# Side-chain replacements in a minibinder for 5-hydroxyisourate hydrolase

The target is 5-hydroxyisourate hydrolase from the fungus Elsinoe, an enzyme of urate breakdown.

Target sequence: MTSENRPFITCHVLDQTRGKPASSVPVTLQLVEPANTFDATFTAQTDDNGRVSAWTQSITPQDVVYRIQKDGAVPGTEKLKWRIVFETEKYWKGTQTESFYPEVEIKFYTDLAQTHFHVPLLLGPWGFTTYRGS

Starting binder sequence: SIDIHMEFAPNIDPKDIAKEVKDTVQHVIRDVLDDDDVEIRMHLTMHRDPDDGKLIARLDIDVKGDDDLRVRVRVRRDDNGRISVTIEIHRQ

The site centers on the target strand from Gly127 to Ser134, with nearby loops bearing Phe100, Tyr101 and Trp126. The 92-residue binder pairs its first strand with this strand and lays its first helix alongside. All structures and binding outcomes here come from computation, and none has been measured. Each design makes one replacement in the template, the best binder up to that point.

## The paired strand and its neighbors

The first design is Glu7Gln. Binder Glu7 packs against target Phe128 and shares a backbone hydrogen bond with it. The replacement is predicted to be affinity-neutral, and the template stands. Gln7 keeps both contacts and adds packing and a hydrogen bond with target Tyr101, to no evident benefit.

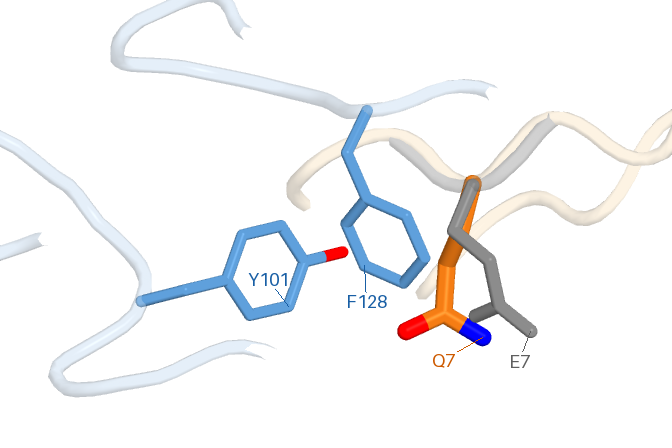
Glu7Gln beside target Tyr101 and Phe128, with the old side chain in gray, the new one in orange and target residues in blue. In every panel, a dashed line is a polar contact in that particular model; the discussion ignores those that don't recur across predictions.

Ile4Phe alters a strand residue that rests on target Tyr131. Relative to the template, it seems to strongly disfavor complex formation in the model, and it is discarded. No reliable binding arrangement emerges, perhaps because a rigid ring cannot fit the space that isoleucine fills.

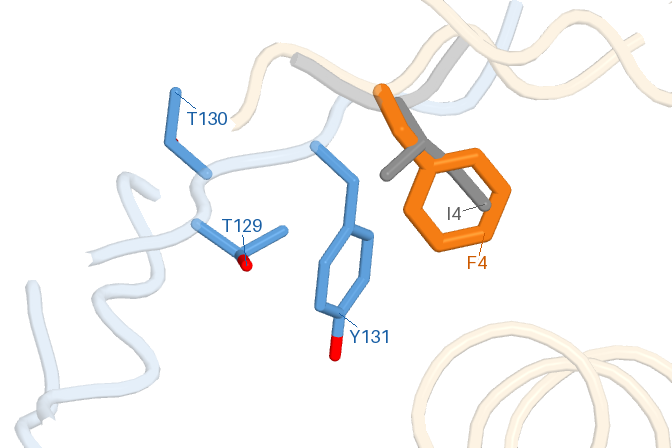
Ile4Phe with target Thr129, Thr130 and Tyr131.

Binder Arg82, on the fifth strand, lies against target Tyr101. Predicted affinity for the Arg82Trp variant falls sharply, so arginine stays. The complex can no longer be modelled with confidence, leaving no contacts to explain the loss, though a bulky indole may adapt less readily than a flexible, charged chain.

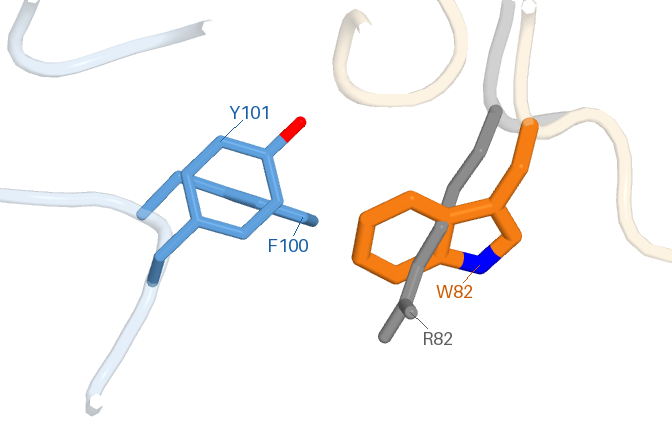
Arg82Trp with target Phe100 and Tyr101.

Ile4Leu exchanges the isoleucine on target Tyr131 for its isomer. With this replacement, affinity is expected to decrease, and the template is retained. Leu4 touches target Thr129 and Tyr131, and binder Ile2 also reaches Tyr131. However, binder His27 leaves target Leu122 and Tyr131, and binder Asp31 loses its hydrogen bond to Tyr131. Moving the side-chain branch apparently disturbs the way the helix sits.

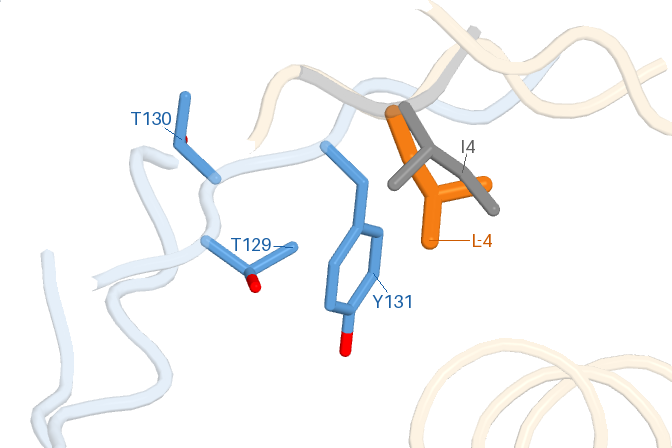
Ile4Leu with target Thr129, Thr130 and Tyr131.

Binder Phe8 hydrogen-bonds to target Tyr101 through its backbone. If we make Phe8Leu, predicted binding stays put, and so does the template. Leu8 forms the same bond, as suits a contact that does not use the side chain.

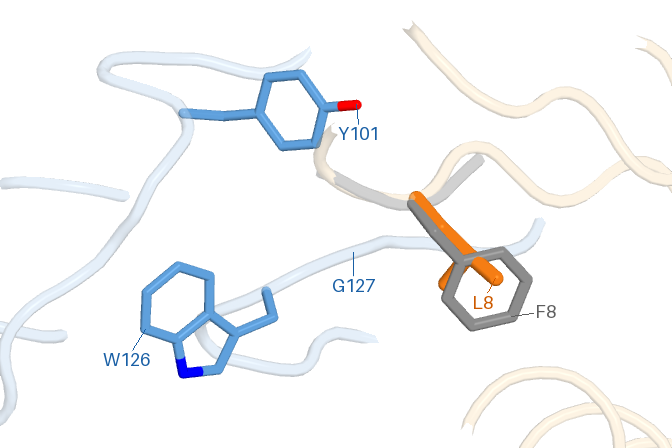
Phe8Leu with target Tyr101, Trp126 and Gly127.

## The helix face

His27Glu replaces a helix residue that touches target Leu122 and Tyr131. The prediction classes it as affinity-reducing, and it is dropped. Glu27 reaches only Leu122. A carboxylate is probably a poor partner for these largely nonpolar side chains, and it may also repel binder Asp31 one turn away.

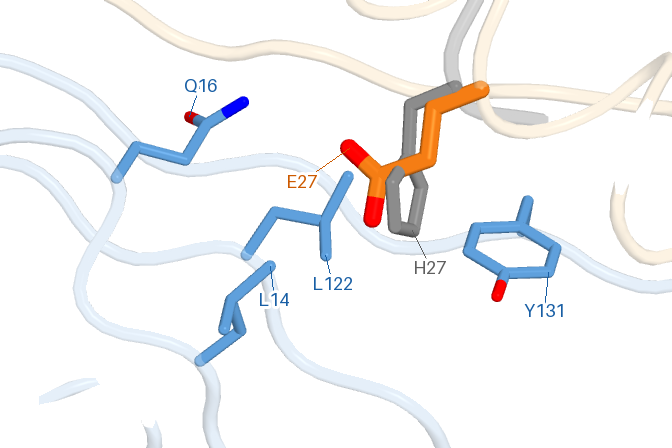
His27Glu with target Leu14, Gln16, Leu122 and Tyr131.

Val28Leu enlarges another helix residue in contact with target Tyr131. It seems to leave modelled complex formation essentially unaffected, and valine remains. Leu28 keeps the contact and binder Ile2 gains one with Tyr131, while binder Thr24 parts from target Thr129 and binder His27 from both its partners. The packing can evidently rearrange at little net cost.

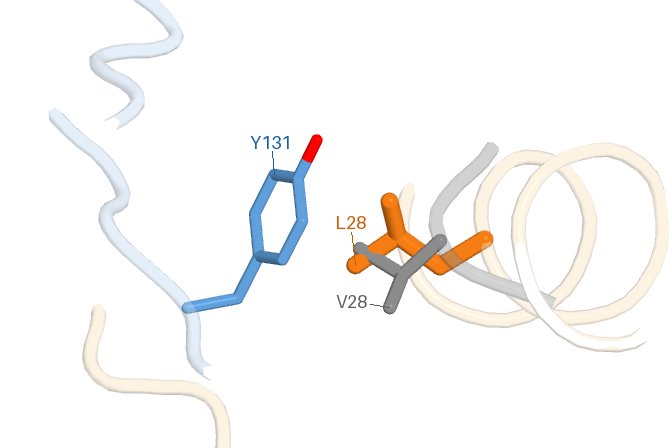
Val28Leu with target Tyr131.

## The loop after the first strand

Binder Pro10 sits against target Phe100. Predicted affinity for the Pro10Val variant goes down, so proline is kept. Val10 makes no lasting contact with the target. Proline likely both shapes the loop and offers its ring to the aromatic face of Phe100.

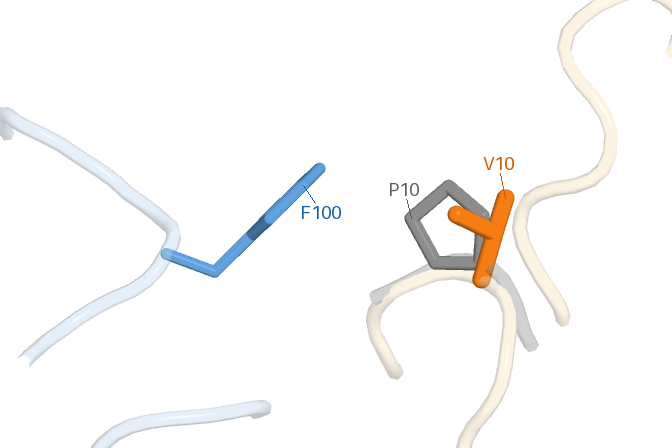
Pro10Val with target Phe100.

Next comes Ala9Lys. Binder Ala9 touches target Phe100 and Trp126, and its backbone hydrogen-bonds to Trp126 and Tyr101. With lysine here, affinity is expected to hold steady, and the template is unchanged. Only the Tyr101 bond disappears. The lysine methylenes can plausibly lie against the rings while the charge stays in solvent.

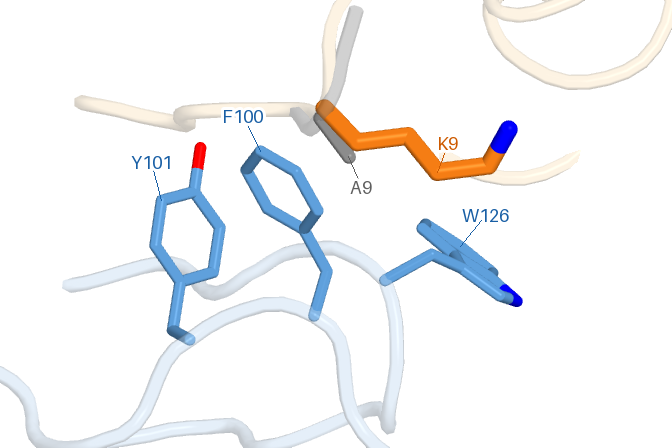
Ala9Lys with target Phe100, Tyr101 and Trp126.

## Around target Thr129 and Tyr131

Binder Met6 packs against target Thr129. If we make Met6Tyr, predicted binding drops steeply, and the design is set aside. The model finds no dependable placement for the binder, which suggests that this position lacks room for an aromatic ring.

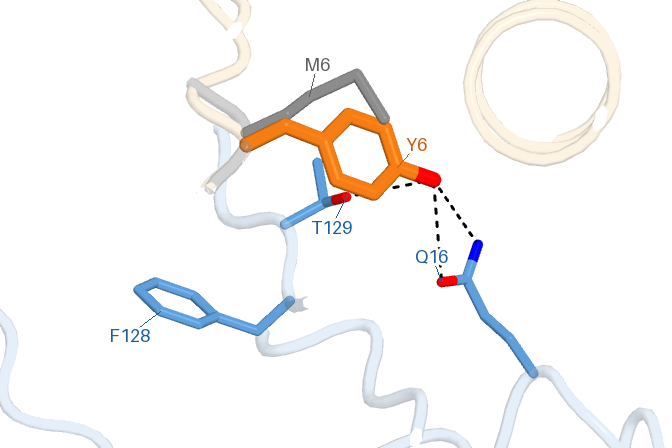
Met6Tyr with target Gln16, Phe128 and Thr129.

Ile4Met puts an unbranched chain in place of the isoleucine on target Tyr131. It is classed as affinity-neutral in the prediction and is not adopted. Met4 keeps the contact, and although binder His27 loses Tyr131, the Asp31 hydrogen bond survives. Flexible methionine may conform to a space that leucine and phenylalanine fit poorly.

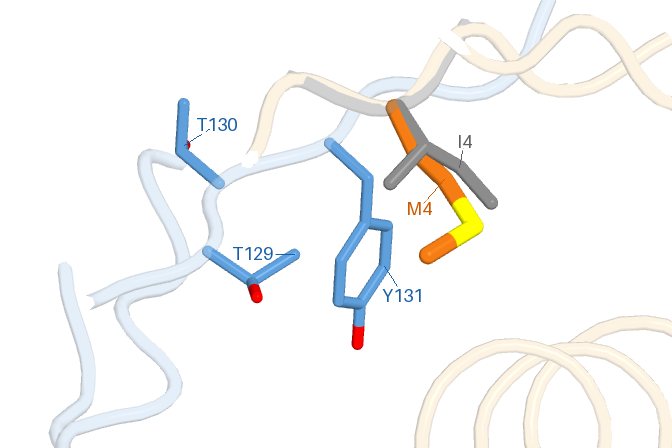
Ile4Met with target Thr129, Thr130 and Tyr131.

Thr24Ser removes a methyl group from a helix residue that leans on target Thr129. Relative to the template, it seems to strongly favor complex formation in the model, and this design becomes the new template. Ser24 preserves the packing and adds hydrogen bonds to target Gln16 and Thr129. Without the methyl, the hydroxyl is probably freer to turn toward these polar partners.

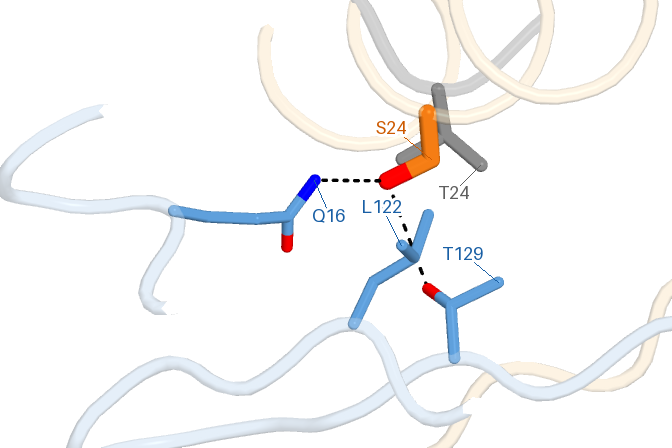
Thr24Ser with target Gln16, Leu122 and Thr129.

## Along the paired strand

Binder His5 meets target Thr130 through a backbone hydrogen bond. Predicted affinity for the His5Asn variant stays about the same, so the Ser24 template stands. Asn5 keeps that bond and adds no contact of its own. Binder Glu7 and Ala9 pick up contacts with target Tyr101, apparently with little effect.

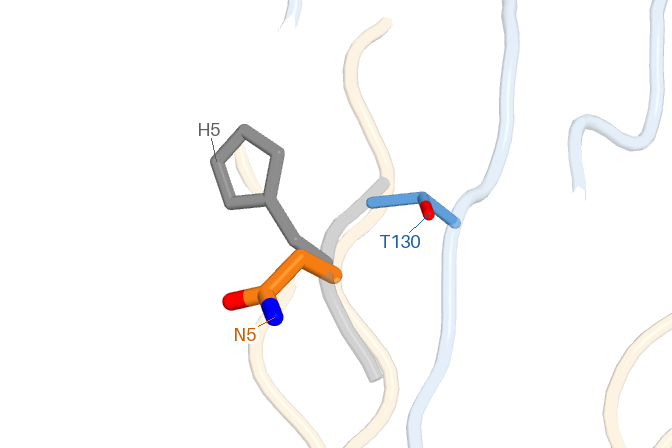
His5Asn with target Thr130.

Met6Gln makes the binder residue lying on target Thr129 polar. Affinity is expected to change little, and methionine is retained. Gln6 packs against Thr129 and also hydrogen-bonds to it. Since glutamine is tolerated where tyrosine was not, a slim shape seems to matter more here than hydrophobicity.

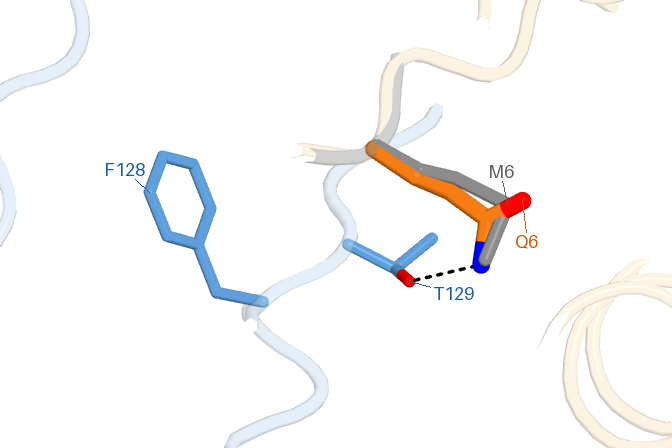
Met6Gln with target Phe128 and Thr129.

His5Tyr returns to the histidine whose backbone pairs with target Thr130. If we make this replacement, predicted binding goes up, and the design takes over as template, with Ser24 still in place. Tyr5 keeps the backbone bond and packs against target Phe128 and Thr130. Binder Glu7 gains packing and a hydrogen bond with target Tyr101, while binder His27 loses Tyr131. The same Glu7 contacts appeared with asparagine and brought no gain, so the ring's own packing is the likelier cause.

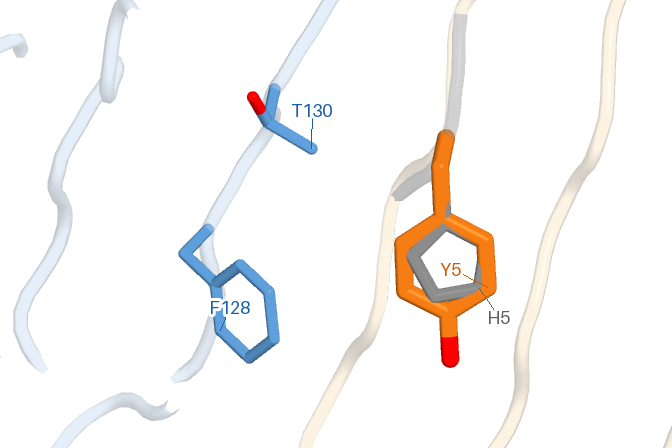
His5Tyr with target Phe128 and Thr130.

Glu7Gln is now tested in this template, where Glu7 already contacts both target Tyr101 and Phe128. It is again predicted to be affinity-neutral, and glutamate stays. Gln7 reproduces every contact, and binder His27 regains target Tyr131. The negative charge appears dispensable.

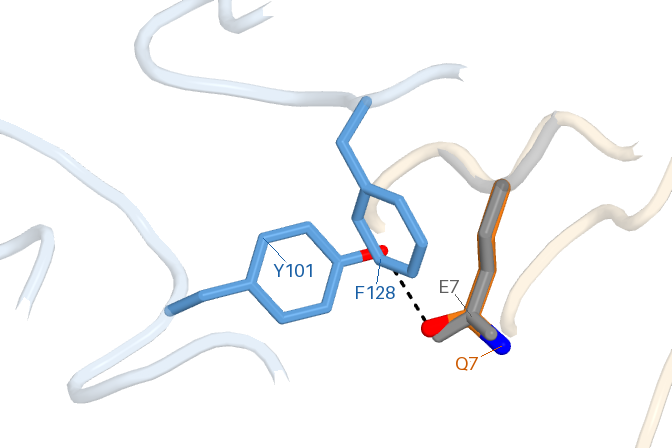
Glu7Gln with target Tyr101 and Phe128.

## The second strand

Met42Gln changes a binder residue that has no persistent contact with the target. Modelled complex formation seems unaffected relative to the template, which is kept. Gln42 likewise stays clear of the target, and the return of binder His27 to target Tyr131 makes no appreciable difference.

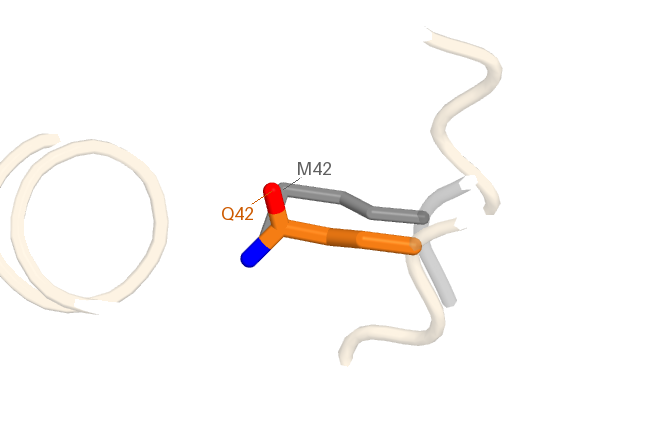
Met42Gln, with no target residue close enough to be drawn.

## What the target asks of a binder

The best design carries Thr24Ser and His5Tyr. Its interface is modelled with confidence, and its predicted binding is far better than that of the starting binder.

Final binder sequence: SIDIYMEFAPNIDPKDIAKEVKDSVQHVIRDVLDDDDVEIRMHLTMHRDPDDGKLIARLDIDVKGDDDLRVRVRVRRDDNGRISVTIEIHRQ

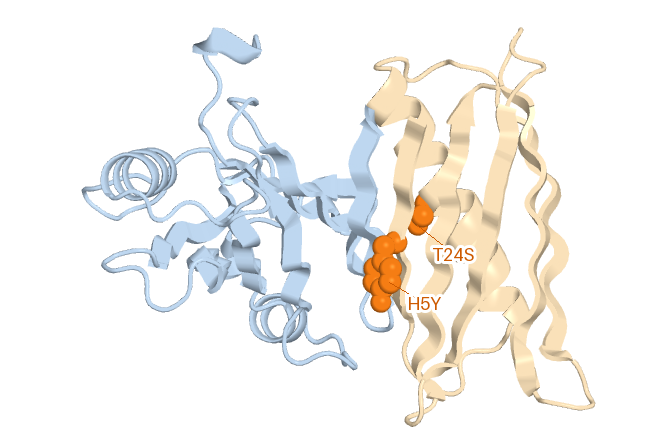
The whole final complex, with the target in pale blue, the binder in pale orange and the side chains that differ from the start as orange spheres.

The predictions favor a binder that extends the target's sheet, with backbone hydrogen bonds from positions 1, 3, 5, 7 and 9 to target Ser134, Arg132, Thr130, Phe128 and Trp126. On this frame, the largest gain comes from a small hydroxyl side chain at position 24, serving target Gln16 and Thr129. A tyrosine ring at position 5, covering target Phe128 and Thr130, adds a further gain.

Around target Tyr131, the models prefer isoleucine or methionine at position 4, accept valine or leucine at 28, and retain Val32 and the Asp31 hydrogen bond. Position 6 suits a slim, flexible chain such as methionine or glutamine. Near target Phe100 and Tyr101, Pro10 and Arg82 are worth keeping, whereas positions 7, 8 and 9 tolerate the alternatives tried.

The predictions argue against the aromatic replacements tried at positions 4, 6 and 82, and against leucine at 4, glutamate at 27 and valine at 10. An aromatic ring thus appears useful where it can lie across the target's surface, as at position 5, and costly where space is likely to be tight.